# A minibinder against the helical face of nicotinamidase

A proline set into a surface helix is the most distinctive residue of this site on nicotinamidase, the enzyme that converts nicotinamide to nicotinic acid. Small hydrophobic residues lie beside it, ringed by mostly acidic side chains.

The target sequence: MAKTAVILVDMLNDFVTGALTCERAVAIVPQLEKLVAEARKKDVTVIYSNDSHLKGIDRELELWGDHAIAGTPGAEVIPELTPQEGDFVIPKRRYSGFFQTDLQLLLDELGIERLVITGLHAHMCVRHTTADAYYWGYEIVVPKDATDSFTEEDYIYGINYLKDVYGAQITTVDEVVKTF

The starting 68-residue minibinder: MKEVEKVLEPDDTPLEAVEKMEKWYKEKVKEASKRISEGGDEDLDDLRKYNMYIYYLKKAKKFLEENQ

Predicted starting complex, target first:
Amino acid sequence: MAKTAVILVDMLNDFVTGALTCERAVAIVPQLEKLVAEARKKDVTVIYSNDSHLKGIDRELELWGDHAIAGTPGAEVIPELTPQEGDFVIPKRRYSGFFQTDLQLLLDELGIERLVITGLHAHMCVRHTTADAYYWGYEIVVPKDATDSFTEEDYIYGINYLKDVYGAQITTVDEVVKTF
Amino acid sequence: MKEVEKVLEPDDTPLEAVEKMEKWYKEKVKEASKRISEGGDEDLDDLRKYNMYIYYLKKAKKFLEENQ
């Protein structure tokens, strides 16, 4: 059916266990382990969209403090979700995984039509990545148990915004893997 | 938490106990996910909690495997 890629946004040490950790980020890890395992089993493309900031240069660091600095452990994907052979890692320096990155070119060359967008945070990088996915015309699927925010309020806002503004299909990991 | 204890046996090793608990919570996550997908169930908070337990149980299991 629609050629699919799974995108994991910012499942990095600094967002899960490090400088910007929260319990909600930990709670999506087992679901993402399941998702990527099923994706790989069915030859569904797995893409990591990762903050990779330039220390002293990137403006986000003034808002959030130093985090996910390029070349440091904080910018590496957490061990539970380690990129495997055949996966793609696309660094980003702004919220959206598309903004001035190789992501759109990669998706176009692979013939991808449907994106399963996951990771952190539903109201921030996930939201902005989804906005660009909408602008490019991708079918958008968001498993609500594979993304979260720092607070319940931001999470609910984020999920509803993705659904209502970008037409994202809100589902669960267990349901989306059935469509691979 | 008390419900998961019902799968444990007095003579379980620590590793066996952790494995049984992990399996129980994984089944609960699967059940909750199905309910949510079928009608927009509000079990998401429970699903988050169970996944946090699974995450830490996996860490405990790894520790026990490496120290047996």

All structures and binding outcomes here are computed predictions, and none has been measured experimentally. Each mutant is built on, and compared with, the baseline, meaning the best design so far.

## Helix 3 across the proline patch

The binder's third helix lies over the target's Ala27 and Pro30. The first mutant combines D45N, R48M and K58Y along it. Binder Asp45 sits near the like-charged target Glu152, and Lys58 forms a salt bridge with target Glu33. Binder Arg48 rests on the target's Ala27 and bridges its Asp148 and Glu152, despite the nearby positive Arg24. Together the replacements are predicted to impair binding. The mutant has no reliable pose, but losing salt bridges at both ends of the helix plausibly outweighs any relief from repulsion.

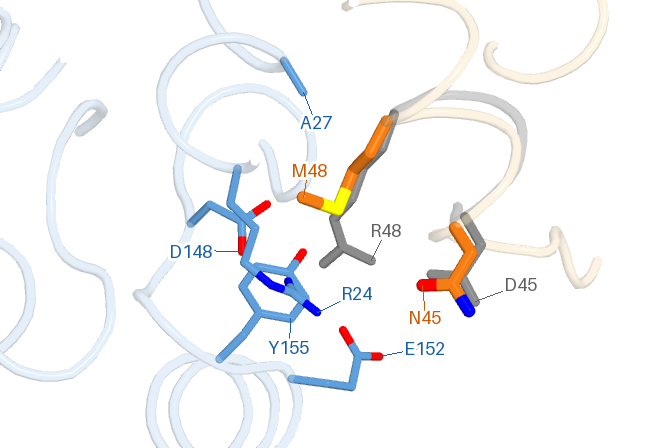
R48M and D45N laid onto the baseline pose near target Arg24, Asp148 and Glu152, with old side chains gray, new ones orange and target residues blue. Here and below, any dashes link polar atoms that lie close in one sampled model; the description keeps to bonds found in a majority of the models.

Next is M52V, at a binder methionine lying against target Glu23 and Ala27. The predicted result is a gain over the baseline. Valine keeps the Ala27 contact, and binder Asn51 picks up a hydrogen bond to target Gln31. A shorter side chain may let the helix settle closer. Val52 is carried forward.

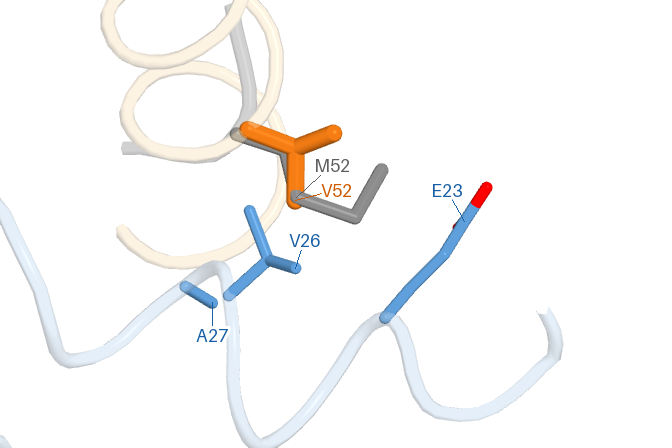
M52V beside target Glu23, Val26 and Ala27.

## Helix 2 and the far end of helix 3

I36L, K58R and K61R come together. Binder Ile36, on helix 2, leans on target Thr172, Lys58 pairs with target Glu33, and Lys61 has no lasting partner. The computed verdict is a large loss. Conservative as these replacements look, the model cannot place the binder with confidence, and the cause cannot be assigned from this mutant.

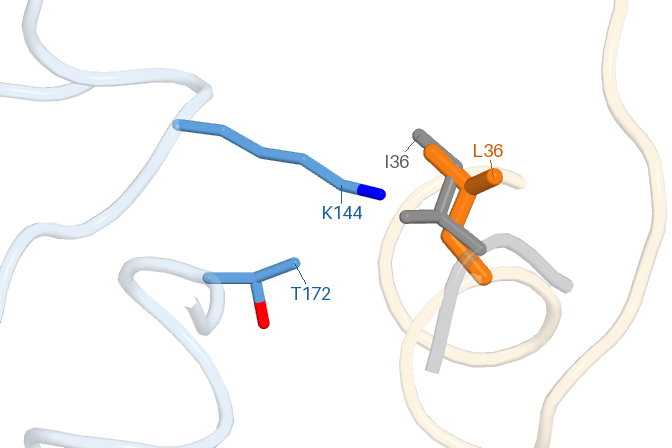
I36L from the triple mutant, laid onto the baseline pose near target Lys144 and Thr172.

The next mutant has just I36L and K58R, altering the same contacts with target Thr172 and Glu33. It is predicted to bind far more weakly than the baseline. Again no dependable pose emerges, so K61R is not needed for the loss.

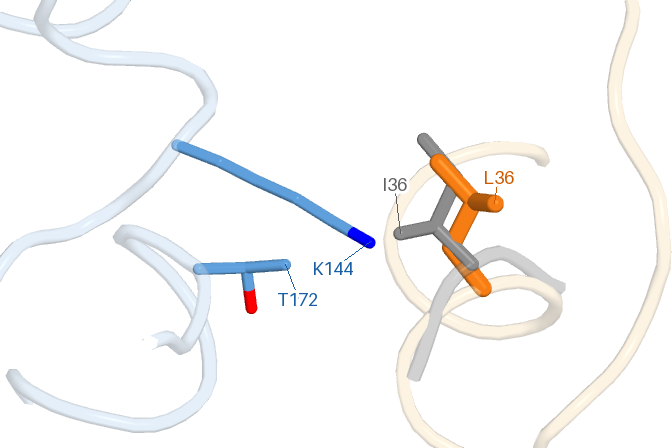
I36L from the double mutant, laid onto the baseline pose near target Lys144 and Thr172.

## The body of helix 3 and the scaffold behind it

L47G, R48Q and K58P replace the binder leucine touching target Gln31 and Asp145, the arginine bridging target Asp148 and Glu152, and the lysine paired with target Glu33. The modelled grip loosens sharply, leaving the pose uncertain. Glycine and proline both destabilize helices, and the salt bridges are removed too, so there are several possible causes.

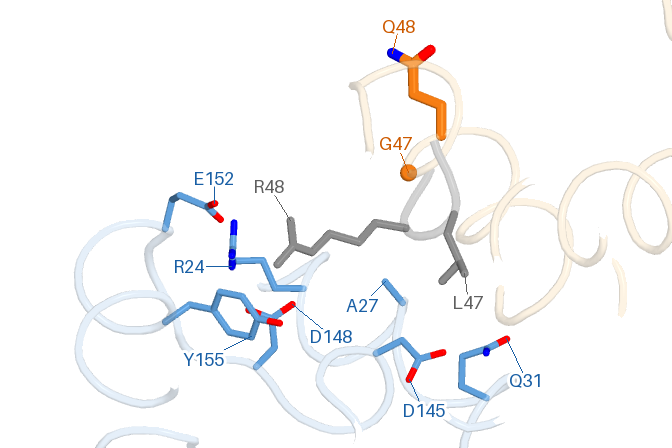
R48Q and L47G laid onto the baseline pose near target Gln31, Asp145, Asp148 and Glu152.

E5L changes a glutamate on binder helix 1 that makes no steady contact with the target. Under this replacement, predicted affinity falls steeply and no convincing complex forms. The contacts offer no explanation.

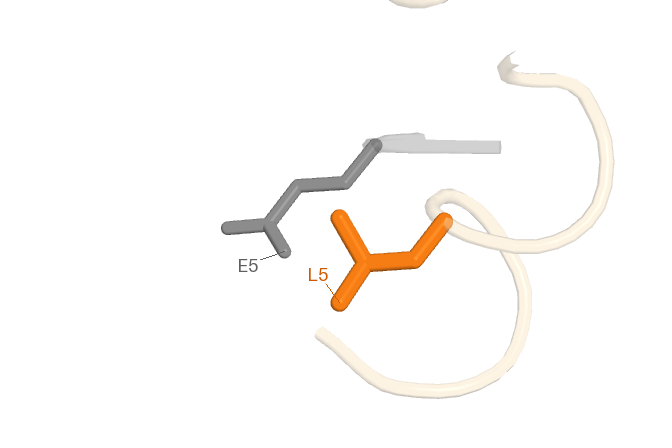
E5L, with no target residue close enough to draw.

## Side chains facing Thr172 and Ala27

I36L now appears alone, at the binder isoleucine resting on target Thr172. It is expected to impair binding severely. With the pose unresolved, I can only infer that branch position matters, since leucine forks one carbon farther out than isoleucine. This replacement could account for both earlier losses that included it.

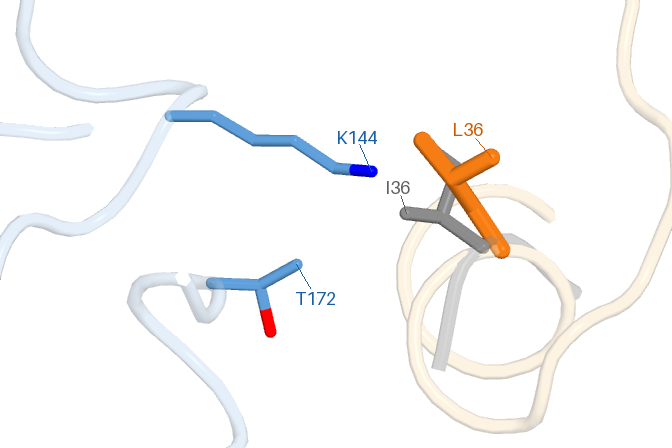
I36L alone, laid onto the baseline pose near target Lys144 and Thr172.

R48Y isolates the binder arginine that covers target Ala27 and reaches Asp148 and Glu152. The predicted result is a large loss against the baseline, with no trustworthy pose. Tyrosine, like methionine and glutamine before it, offers the target's carboxylates no positive charge, which likely matters in each case.

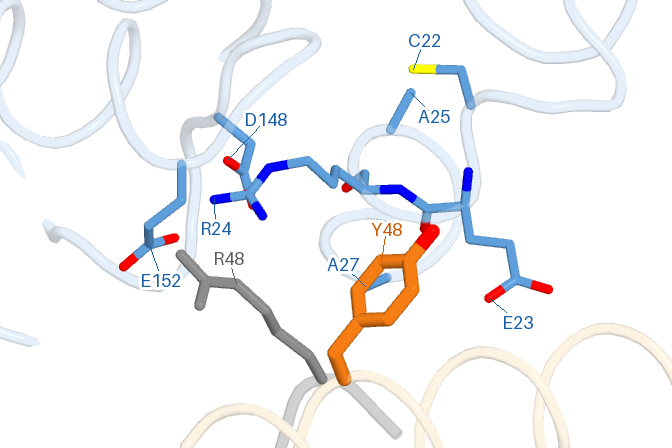
R48Y laid onto the baseline pose near target Arg24, Ala27, Asp148 and Glu152.

N51V replaces a binder asparagine that nestles against target Ala27 and Pro30 while hydrogen bonding to Gln31 and the Ala27 backbone. The computed verdict is a heavy loss. The binder finds no well-defined position, presumably because valine, though suited to a hydrophobic patch, cannot supply those hydrogen bonds.

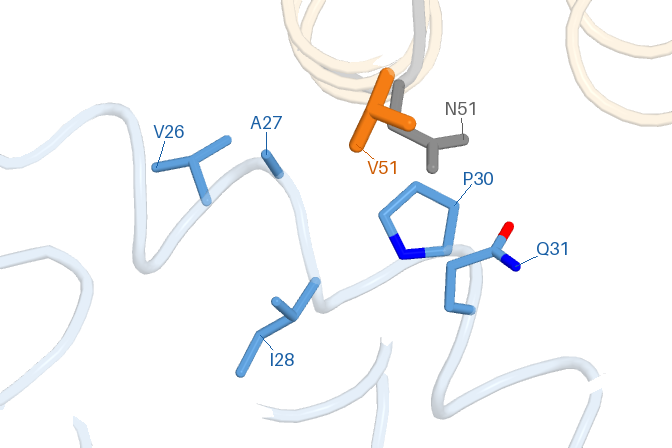
N51V laid onto the baseline pose near target Ala27, Pro30 and Gln31.

## The edges at Glu33 and Lys144

G40A, K49E and K58R are combined. Binder Gly40, in a loop, and Lys49, on helix 3, have no regular target partners, whereas Lys58 bridges to target Glu33. This mutant is expected to bind far more strongly than the baseline. Arg58 keeps the salt bridge, and Ala40 and Glu49 stay clear of the target. Arginine may engage the carboxylate better, or the other replacements may steady the fold, but their effects cannot be separated. All three are carried forward.

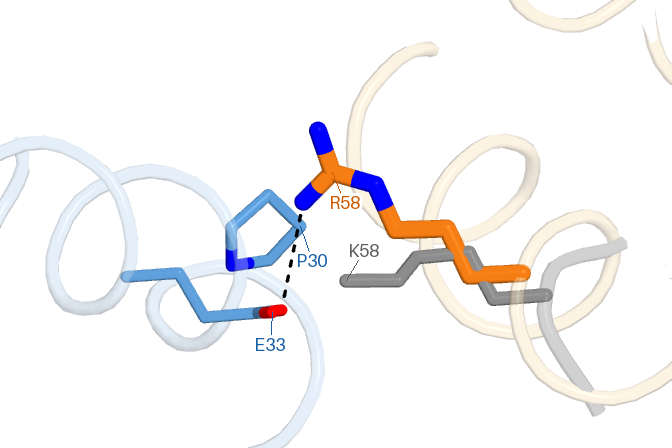
K58R beside target Pro30 and Glu33.

I36L returns on this baseline, where binder Ile36 lies against target Lys144. The modelled grip loosens greatly. This time there is a pose to read: leucine touches both Lys144 and Thr172, but binder Ser33 loses its hydrogen bond to target Asp174. Leucine's shape may nudge helix 2 out of place, which would fit the earlier results too.

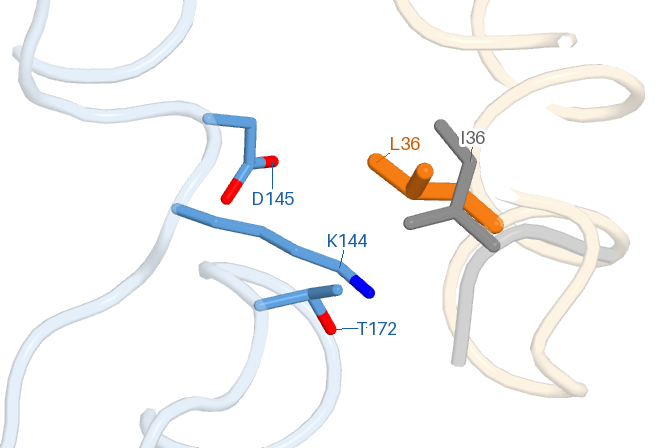
I36L beside target Lys144, Asp145 and Thr172.

## The binder surface away from the site

P10E alters a binder loop proline with no sustained target contact. Under this replacement, predicted affinity hardly moves. The glutamate also finds no partner, and the baseline keeps Pro10.

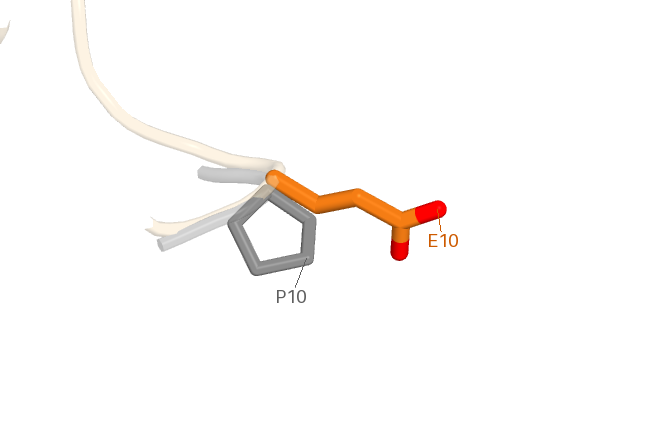
P10E, with no target residue within drawing range.

E19K and K26E swap charges on binder helix 2, where neither residue engages the target. The pair is predicted to improve binding. Neither new side chain makes a steady contact, so the interface does not explain the gain, although electrostatics within the binder might. Both are carried forward.

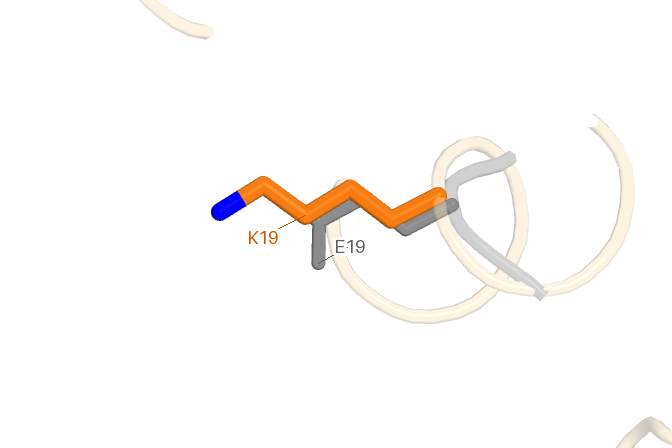
E19K, with no target residue near enough to show.

## The rim from Asp145 to Glu175

S37L, L44D and I54V change binder residues that touch, respectively, target Glu175, the Asp145 and Tyr155 pair, and Pro30. The predicted result is a loss relative to the baseline. Leu37 extends its contact to target Thr171 and Thr172, Val54 stays on Pro30, and binder Arg48 now presses on target Arg24. Asp44 gives up the leucine's packing for a salt bridge to target Lys144, which binder Asp41 loses. Binder Ser33 also releases target Asp174, and Leu47 leaves Gln31. The new contacts seem to cost more than they return, though no single replacement can be blamed.

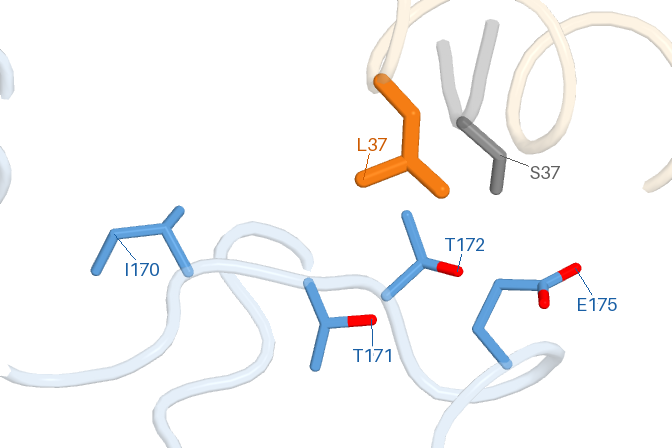
S37L beside target Thr171, Thr172 and Glu175.

With K30Y, I36E and L47Y, the outgoing binder residues are a lysine grazing target Asp174, the isoleucine on Lys144 and the leucine on Gln31. The computed verdict is a loss. Tyr30 rests on Asp174, Glu36 forms a salt bridge with Lys144, and Tyr47 hydrogen bonds to Gln31 and Asp145. Binder Arg48 and Val52 add packing on target Arg24 and Val26. However, binder Asp41 loses Lys144, Leu44 loses Asp145, and Asn51 loses its hydrogen bond to Gln31. The newcomers appear to compete for partners that are already occupied.

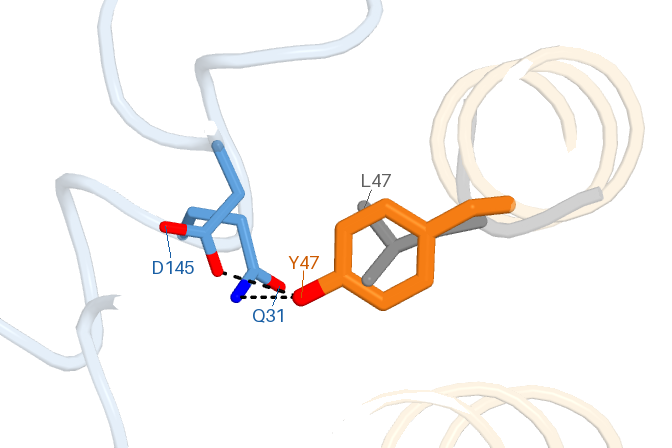
L47Y beside target Gln31 and Asp145.

## The complex as a whole

The best design carries E19K, K26E, G40A, K49E, M52V and K58R. It has a confidently modelled interface and is predicted to bind far better than the starting minibinder.

Its sequence: MKEVEKVLEPDDTPLEAVKKMEKWYEEKVKEASKRISEGADEDLDDLREYNVYIYYLRKAKKFLEENQ

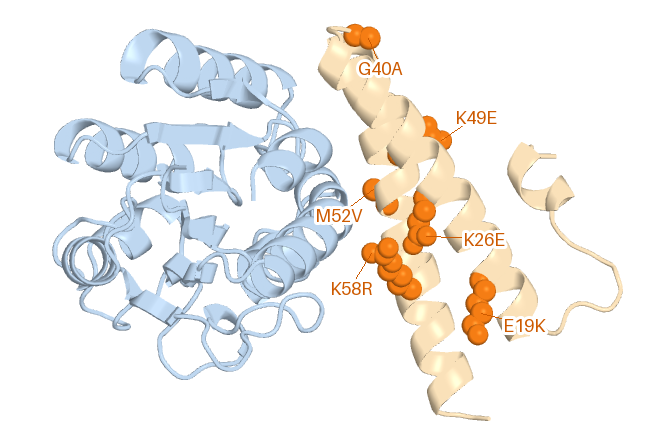
The final complex, with the target pale blue, the binder pale orange and side chains that differ from the start as orange spheres.

The predictions favor a helix laid across target Ala27 and Pro30, with a compact valine at binder position 52 and a hydrogen-bonding asparagine at 51. Binder Ile54 and Tyr55 cover the target's Pro30, Val26 and Val29, while Leu44 and Leu47 pack on Tyr155 and Gln31. The acidic rim suits positive side chains: binder Arg48 for target Asp148 and Glu152, Arg58 for Glu33, and Lys59 for Glu80. At the other edge, the models favor binder Ile36 and Asp41 against target Lys144, with Ser33 bonded to Asp174.

They disfavor leucine at binder position 36, valine at 51, a neutral residue at 48 and leucine at 5, remote as that position is. With less certainty, since these come only in combinations, they also argue against helix breakers in helix 3 and new polar groups that take partners from existing contacts.